# Shaping a minibinder against a bacterial FeoA-like protein

An arginine stands out at this site, offering its backbone to a binder strand and its charge to acidic side chains nearby. It belongs to our target, a bacterial ferrous iron transporter FeoA-like domain-containing protein.

Target sequence: MVPLEFLRAGEWAEVEQVVGDGDWVHRMAELGLRTGCKLQMLRPGSPCMLAVGATKLCLRCDDCGQVLVRPVSDRVRM

Starting 86-residue minibinder: SKENIIVFRLKKGKSAEELEVERASVSPEIVQKYREIMIEILEVNGPEIEALPGGEFVIVDGDVKYTRVRVEMENGDLVLRLKVRQ

A model of the two together, with the target as the first chain:
């Protein structure tokens, strides 16, 4: 698993773990960034643009927490 | 409850640093903070935002909390409507 910022544009990934302050972790989960959820990196960088379900997020990865993901660059998606 | 809003306009053909404040119901200090953040977002993520008219995205930044941004296209201009928390 890798930090979210390691994803390339267009890559899909599954959230493995959200690590940070409890409030921050809770807020990320409300936006769909929680263990087992899928996301797509739309534009890497800081800030980056993500698709999480039907929501688009513009996220700056700061020292408030970290999102760890498992890349799922499989052509067969369910 | 009182709605806190900012409306930014990026006129057709203009760079992100030429982002205009069309309407605001919050202090100039808050407007400037959001403007600087929005310029940075447009510089890095412009193509993705320009593909969003009719939709929205959420800014997730420790300084401005969860800010929902509705994206519209008006006469070739990109219009960004922010609902500001607090």
């Amino acid at each position: 698993m890798v930090p979210l910022e390691f994803l390339r544009a267009g890559e899909w990934a599954e959230v493995e773990q959200v690590v940070g302050d409890g409030d921050w972790v809770h807020r990320m989960a409300e936006l769909g960034l929680r263990t087992g959820c899928k996301l797509q990196m739309l534009r890497p960088g800081s800030p980056c643009m993500l698709a999480v379900g039907a929501t688009k997020l513009c996220l700056r990865c700061d020292d408030c927490g970290q999102v760890l993901v498992r890349p799922v660059s499989d052509r067969v998606r369910m | 409850s009182k709605e806190n809003i900012i409306v930014f306009r990026l006129k057709k053909g203009k760079s992100a640093e030429e982002l205009e404040v069309e309407r605001a119901s919050v202090s100039p200090e808050i407007v400037q903070k959001y403007r600087e953040i929005m310029i940075e977002i447009l510089e890095v993520n412009g193509p993705e935002i320009e593909a969003l008219p009719g939709g929205e995205f959420v800014i997730v930044d420790g300084d401005v909390k969860y800010t929902r941004v509705r994206v519209e296209m008006e006469n070739g201009d990109l219009v960004l409507r922010l609902k500001v928390r607090q």

All structures and outcomes here are a model's predictions, untested by experiment.

That arginine is target R60, initially paired with binder E40 and D61. The binder's third strand runs along target K56 to R60, while its first helix covers target R43, P47 and M49. Each mutant is made from, and compared with, the incumbent, the best design so far. Substitutions are always in the binder.

## 1. Positions 45 and 62

For N to L at position 45 with G to P at position 62, the predicted result is a gain in binding. On the helix, leucine trades a hydrogen bond to the target's P47 backbone for broader packing across R43, P47, C48, M49 and C58. The proline only grazes target W24 but may stiffen its loop. Either could help, and both are kept.

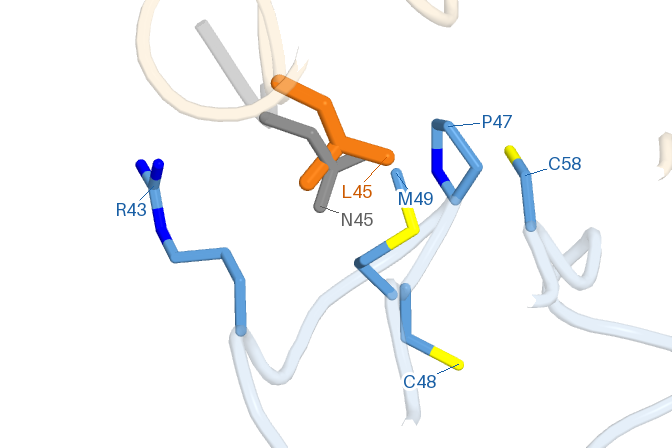
N to L at position 45, old side chain gray and new orange, with target R43, P47, C48, M49 and C58 in blue. Dashes in these pictures mark polar contacts in a single prediction; only those that persist from model to model count as bonds in the text.

## 2. Positions 45 and 48

With L to F at position 45 and E to D at position 48, the modelled binder holds more loosely. Aspartate keeps the salt bridge to target R43, but phenylalanine loses target M49, perhaps because a rigid ring adapts less well. The incumbent stays.

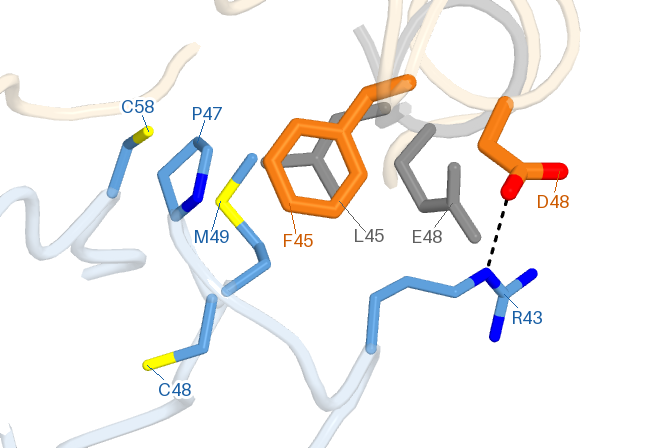
L to F at position 45 and E to D at position 48, beside target R43 and M49.

## 3. Positions 48 and 66

If we make E to Q at position 48 and Y to E at position 66, binding is expected to be better. Glutamine still lies against target R43, without the salt bridge. In the loop, glutamate keeps tyrosine's contact with target L31 and pairs with R27, plausibly a better use of the charge. Both carry forward.

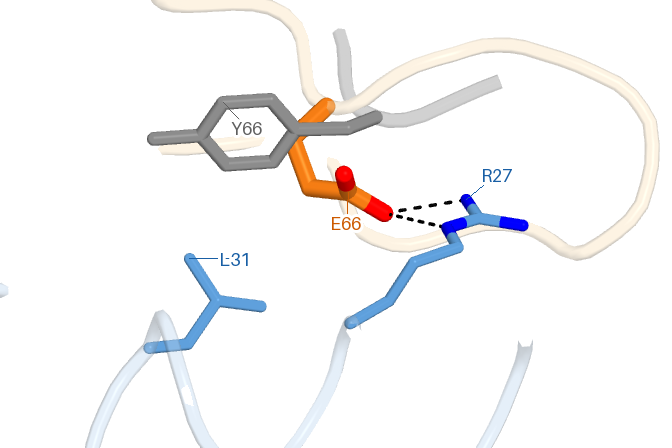
Y to E at position 66, with target R27 and L31.

## 4. Positions 57 and 66

Computed against the incumbent, F to L at position 57 with E to Y at position 66 is strongly negative for binding. The strand leucine retains phenylalanine's partners, but tyrosine gives up the salt bridge to target R27, and binder V60 loses target W24 and L31. Neither substitution is kept.

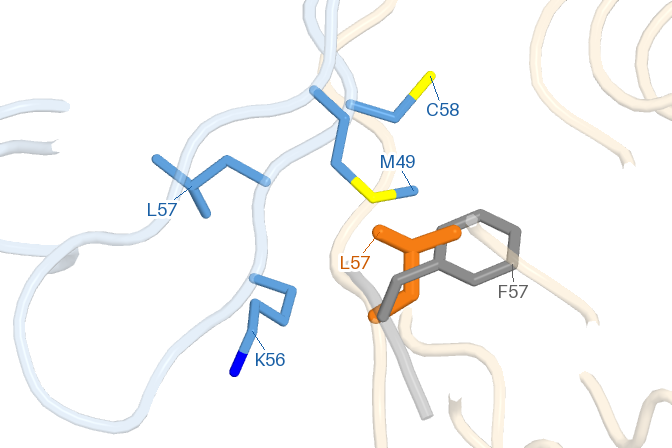
F to L at position 57, against target M49, K56, L57 and C58.

## 5. Positions 40 and 44

Together, E to D at position 40 and V to K at position 44 make the design bind better in the model. The shorter helix acid now rests against target R60 while keeping its salt bridge. Lysine holds target P47 but loses S46. Some helix packing disappears elsewhere, so a snugger ion pair is only a tentative explanation. This becomes the incumbent.

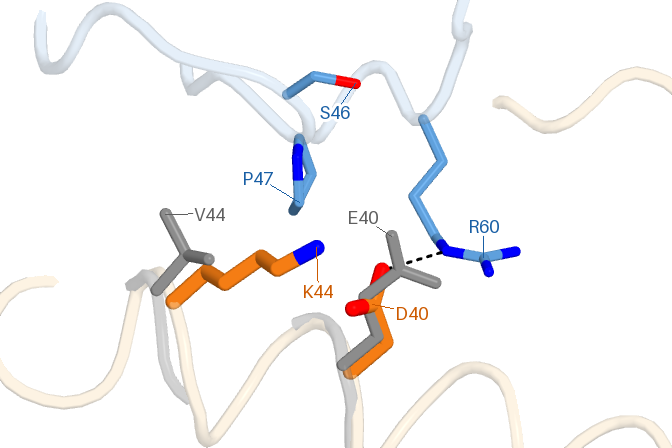
V to K at position 44 and E to D at position 40, near target S46, P47 and R60.

## 6. Positions 59 and 61

When I to Y at position 59 and D to F at position 61 are introduced, predicted binding is greatly weakened. Tyrosine makes fuller contact with target C58, but the loop phenylalanine finds no stable partner where aspartate paired with target R60. That loss probably dominates, and the mutant is dropped.

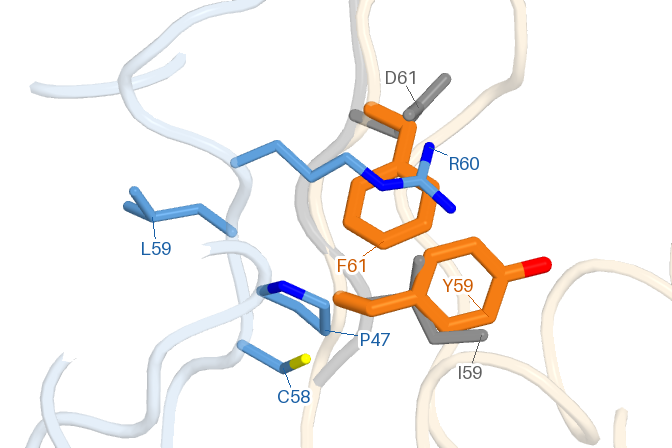
D to F at position 61 and I to Y at position 59, near target C58 and R60.

## 7. Positions 45 and 64

For L to W at position 45 with V to L at position 64, the computed result is a large loss. Position 64 keeps its backbone hydrogen bond to target R27. Tryptophan reaches more of the target, yet binder D40 stops packing against target R60, suggesting that bulk displaces the helix. The incumbent stands.

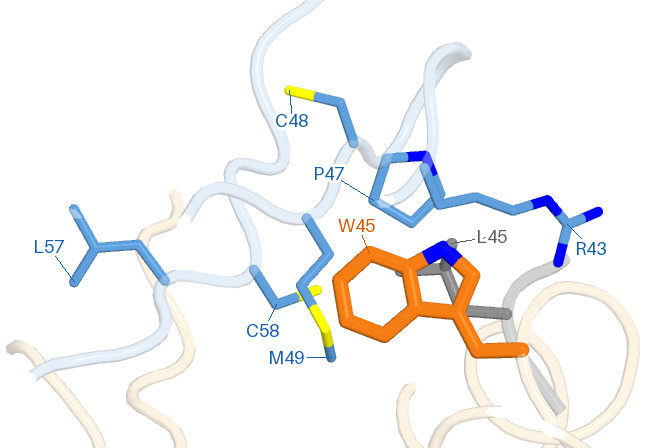
L to W at position 45, among target R43, P47, M49 and C58.

## 8. Positions 45 and 60

With L to Y at position 45 and V to W at position 60, the binder is predicted to hold far more loosely. Tyrosine hydrogen-bonds to the target backbone at P47 and C48, while the strand tryptophan exchanges target L31 and L57 for R27. Either ring may be too large, and neither is retained.

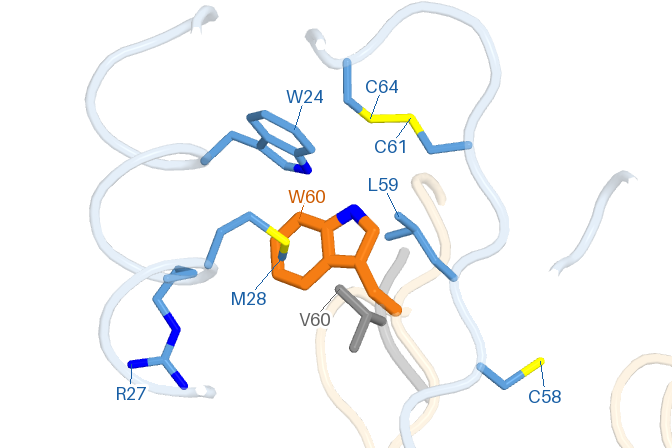
V to W at position 60, beside target W24, R27, M28 and L59.

## 9. Positions 61 and 64

If we make D to Q at position 61 and V to I at position 64, modelled binding is better. Glutamine replaces the salt bridge to target R60 with a hydrogen bond, and isoleucine preserves the backbone bond to target R27. Binder P62 gains a backbone bond to that same R27 and touches target C64, so the loop may sit better. Both are kept.

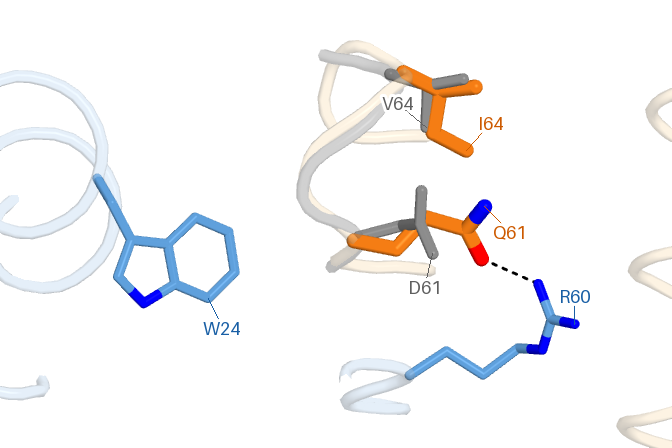
D to Q at position 61 and V to I at position 64, with target W24 and R60.

## 10. Positions 58 and 60

Computed against the incumbent, V to D at position 58 with V to Q at position 60 is strongly unfavorable. The strand's backbone pairing survives, but both side chains lose target L57, and position 60 also loses target W24. Burying polar groups on this greasy surface is probably costly. The valines stay.

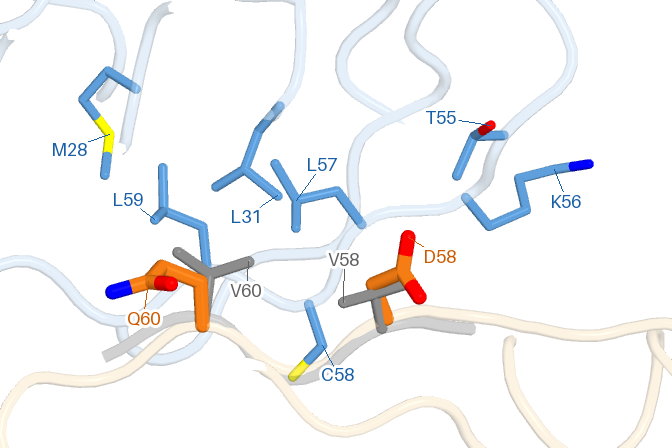
V to Q at position 60 and V to D at position 58, facing target L31, L57 and L59.

## 11. Positions 61 and 66

Together, Q to D at position 61 and E to Y at position 66 make predicted binding worse. Aspartate regains its salt bridge to target R60, while tyrosine swaps the one to target R27 for hydrogen bonds to the backbone there. Binder V60 and P62 both lose target W24, which may contribute. We keep the incumbent.

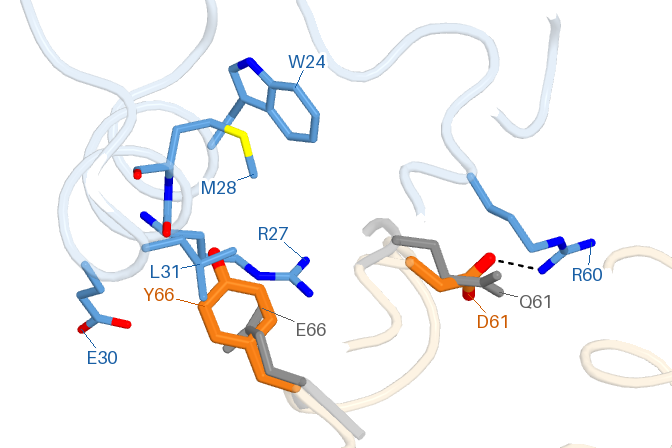
E to Y at position 66 and Q to D at position 61, with target W24, R27, L31 and R60.

## 12. Positions 37 and 60

When I to V at position 37 and V to M at position 60 are introduced, predicted binding is essentially unchanged. The helix valine still touches target R60. Methionine loses target L57 but reaches R27 and M28, apparently an even trade for a flexible, nonpolar chain. The incumbent remains.

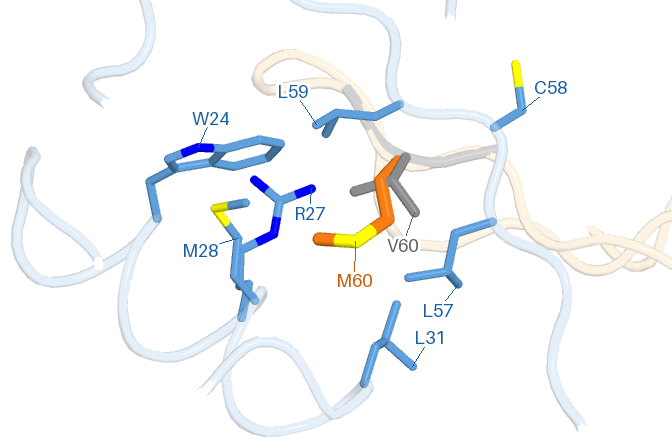
V to M at position 60, among target W24, R27, M28 and L31.

## 13. Positions 57 and 58

For F to Q at position 57 with V to I at position 58, the modelled result is a large loss. Aromatic packing against target M49 and C58 disappears, as do position 58's backbone bonds to target K56 and C58. This end of the strand seems to peel away, and the mutant is discarded.

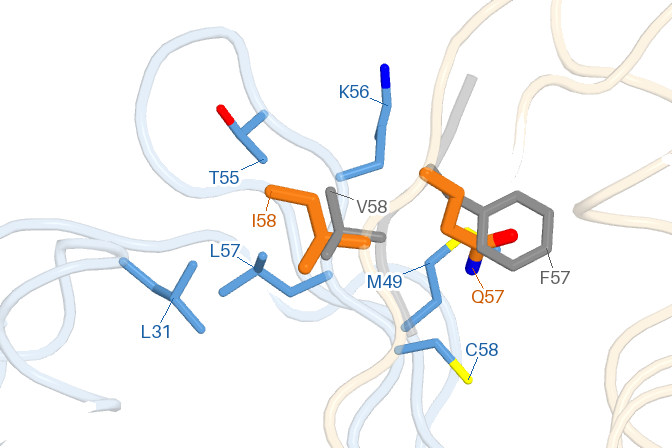
V to I at position 58 and F to Q at position 57, along target M49, K56, L57 and C58.

## 14. Positions 45 and 66

With L to I at position 45 and E to Q at position 66, the binder is expected to hold far more loosely. Isoleucine, branched nearer the backbone, trades target P47 and C48 for C58, and neutral glutamine cannot form the salt bridge to target R27. Helix packing against target R60 goes too. Neither carries forward.

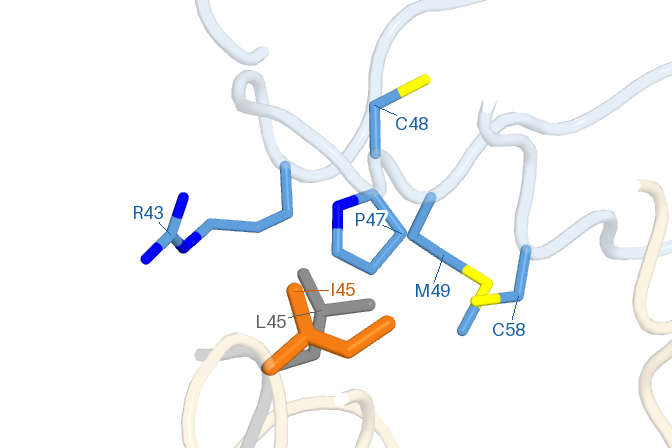
L to I at position 45, with target R43, P47, C48, M49 and C58.

## 15. Positions 37 and 45

If we make I to E at position 37 and L to K at position 45, predicted binding is much poorer. The binder docks differently: glutamate has no lasting contact, and lysine leaves leucine's patch, making a backbone bond to target R60. Charge probably suits these packing positions badly. The incumbent stays.

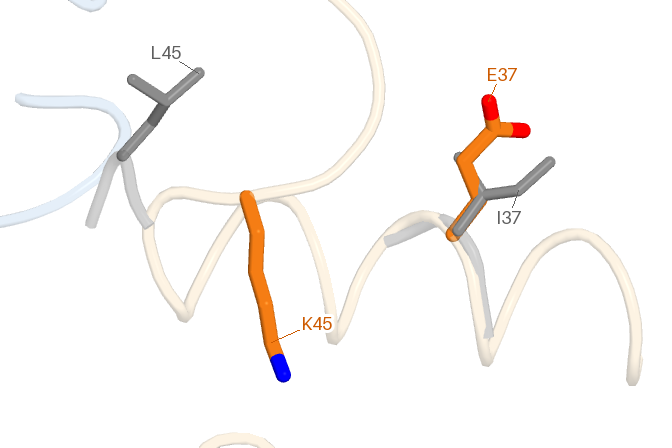
L to K at position 45 and I to E at position 37, with the old binder overlaid on the new pose and no target residue near enough to draw.

## 16. Positions 57 and 59

Computed against the incumbent, F to W at position 57 with I to V at position 59 is strongly negative. Valine skims target C58 as isoleucine did, but tryptophan loses that cysteine, and the helix no longer packs against target R60. The larger ring may shift the binder. Both are dropped.

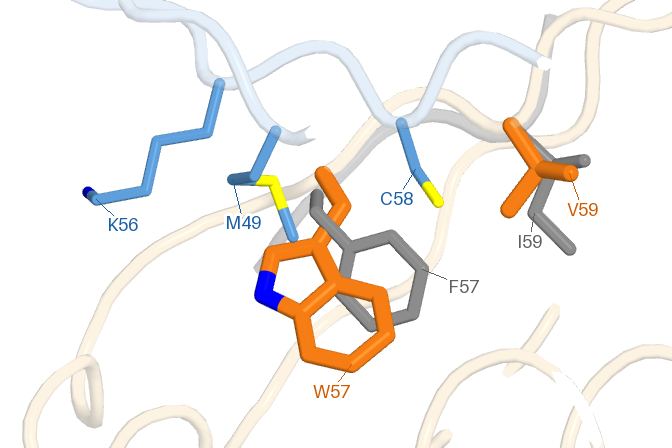
F to W at position 57 and I to V at position 59, beside target M49, K56 and C58.

## 17. Positions 40 and 66

Together, D to Q at position 40 and E to Y at position 66 make modelled binding far worse. Salt bridges to target R60 and R27 give way to hydrogen bonds, which presumably cannot replace the attraction to these arginines. The acids stay.

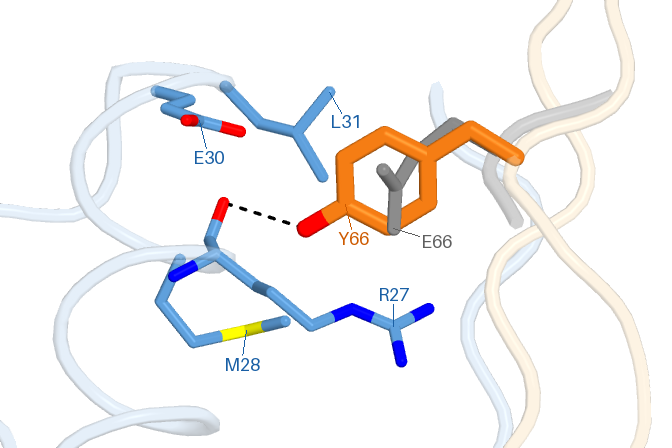
E to Y at position 66, near target R27, M28, E30 and L31.

## 18. Positions 37 and 64

When I to T at position 37 and I to R at position 64 are introduced, computed binding is weakened. Threonine still touches target R60, and the loop's backbone bond to target R27 persists. The new arginine, however, lies near target R60 and probably repels it. The incumbent stands.

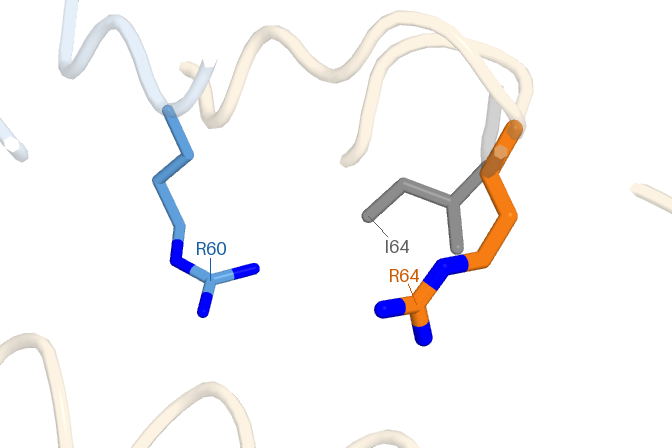
I to R at position 64, with target R60.

## 19. Positions 45 and 57

For L to Y at position 45 with F to I at position 57, the predicted result is a large loss. Both original side chains cover target M49, but the mutant cannot be placed reliably, so its contacts offer no explanation. It is set aside.

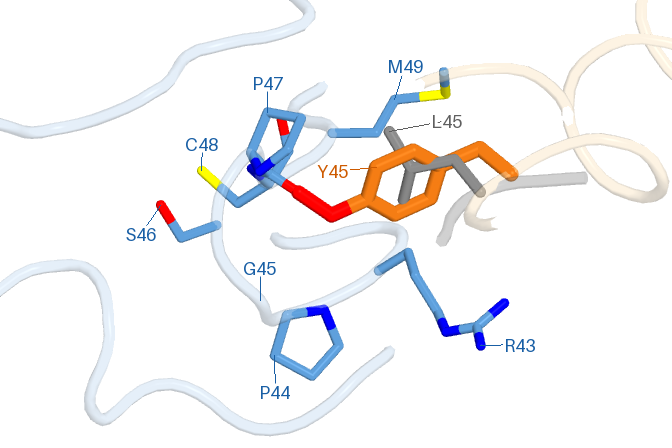
L to Y at position 45, with target R43, P47 and M49.

## What the target asks of a binder

The best design is mutant 9, which also carries the substitutions of mutants 1, 3 and 5 and is predicted to bind far better than the start, with a confidently modelled interface.

Final sequence: SKENIIVFRLKKGKSAEELEVERASVSPEIVQKYREIMIDILEKLGPQIEALPGGEFVIVQPDIKETRVRVEMENGDLVLRLKVRQ

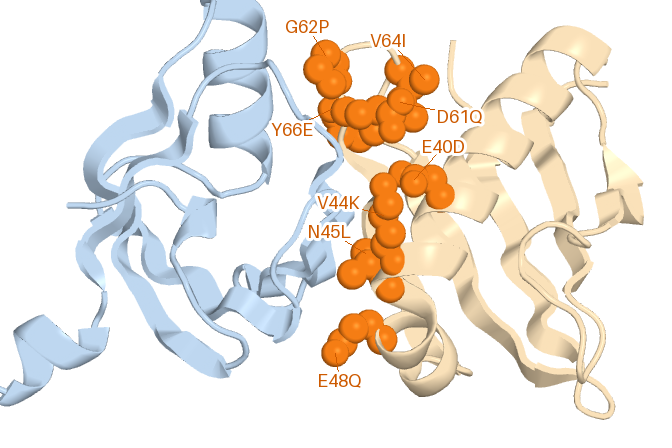
The final complex, target pale blue and binder pale orange, with side chains that differ from the start as orange spheres.

Because substitutions come in pairs, individual preferences are inferred. The predictions favor a strand paired with target K56 to R60, carrying phenylalanine at binder position 57, valine at 58 and a modest nonpolar residue, valine or methionine, at 60. On the helix they favor leucine at 45, over target P47 and M49.

Around this core, they favor acids at binder positions 40 and 66, facing target R60 and R27, and a loop with polar Q61, P62 and nonpolar I64. They disfavor rings, isoleucine or lysine at 45, polar residues at 57, 58 and 60, tryptophan at 57 or 60, phenylalanine at 61, positive charge at 64, and neutralizing either acid.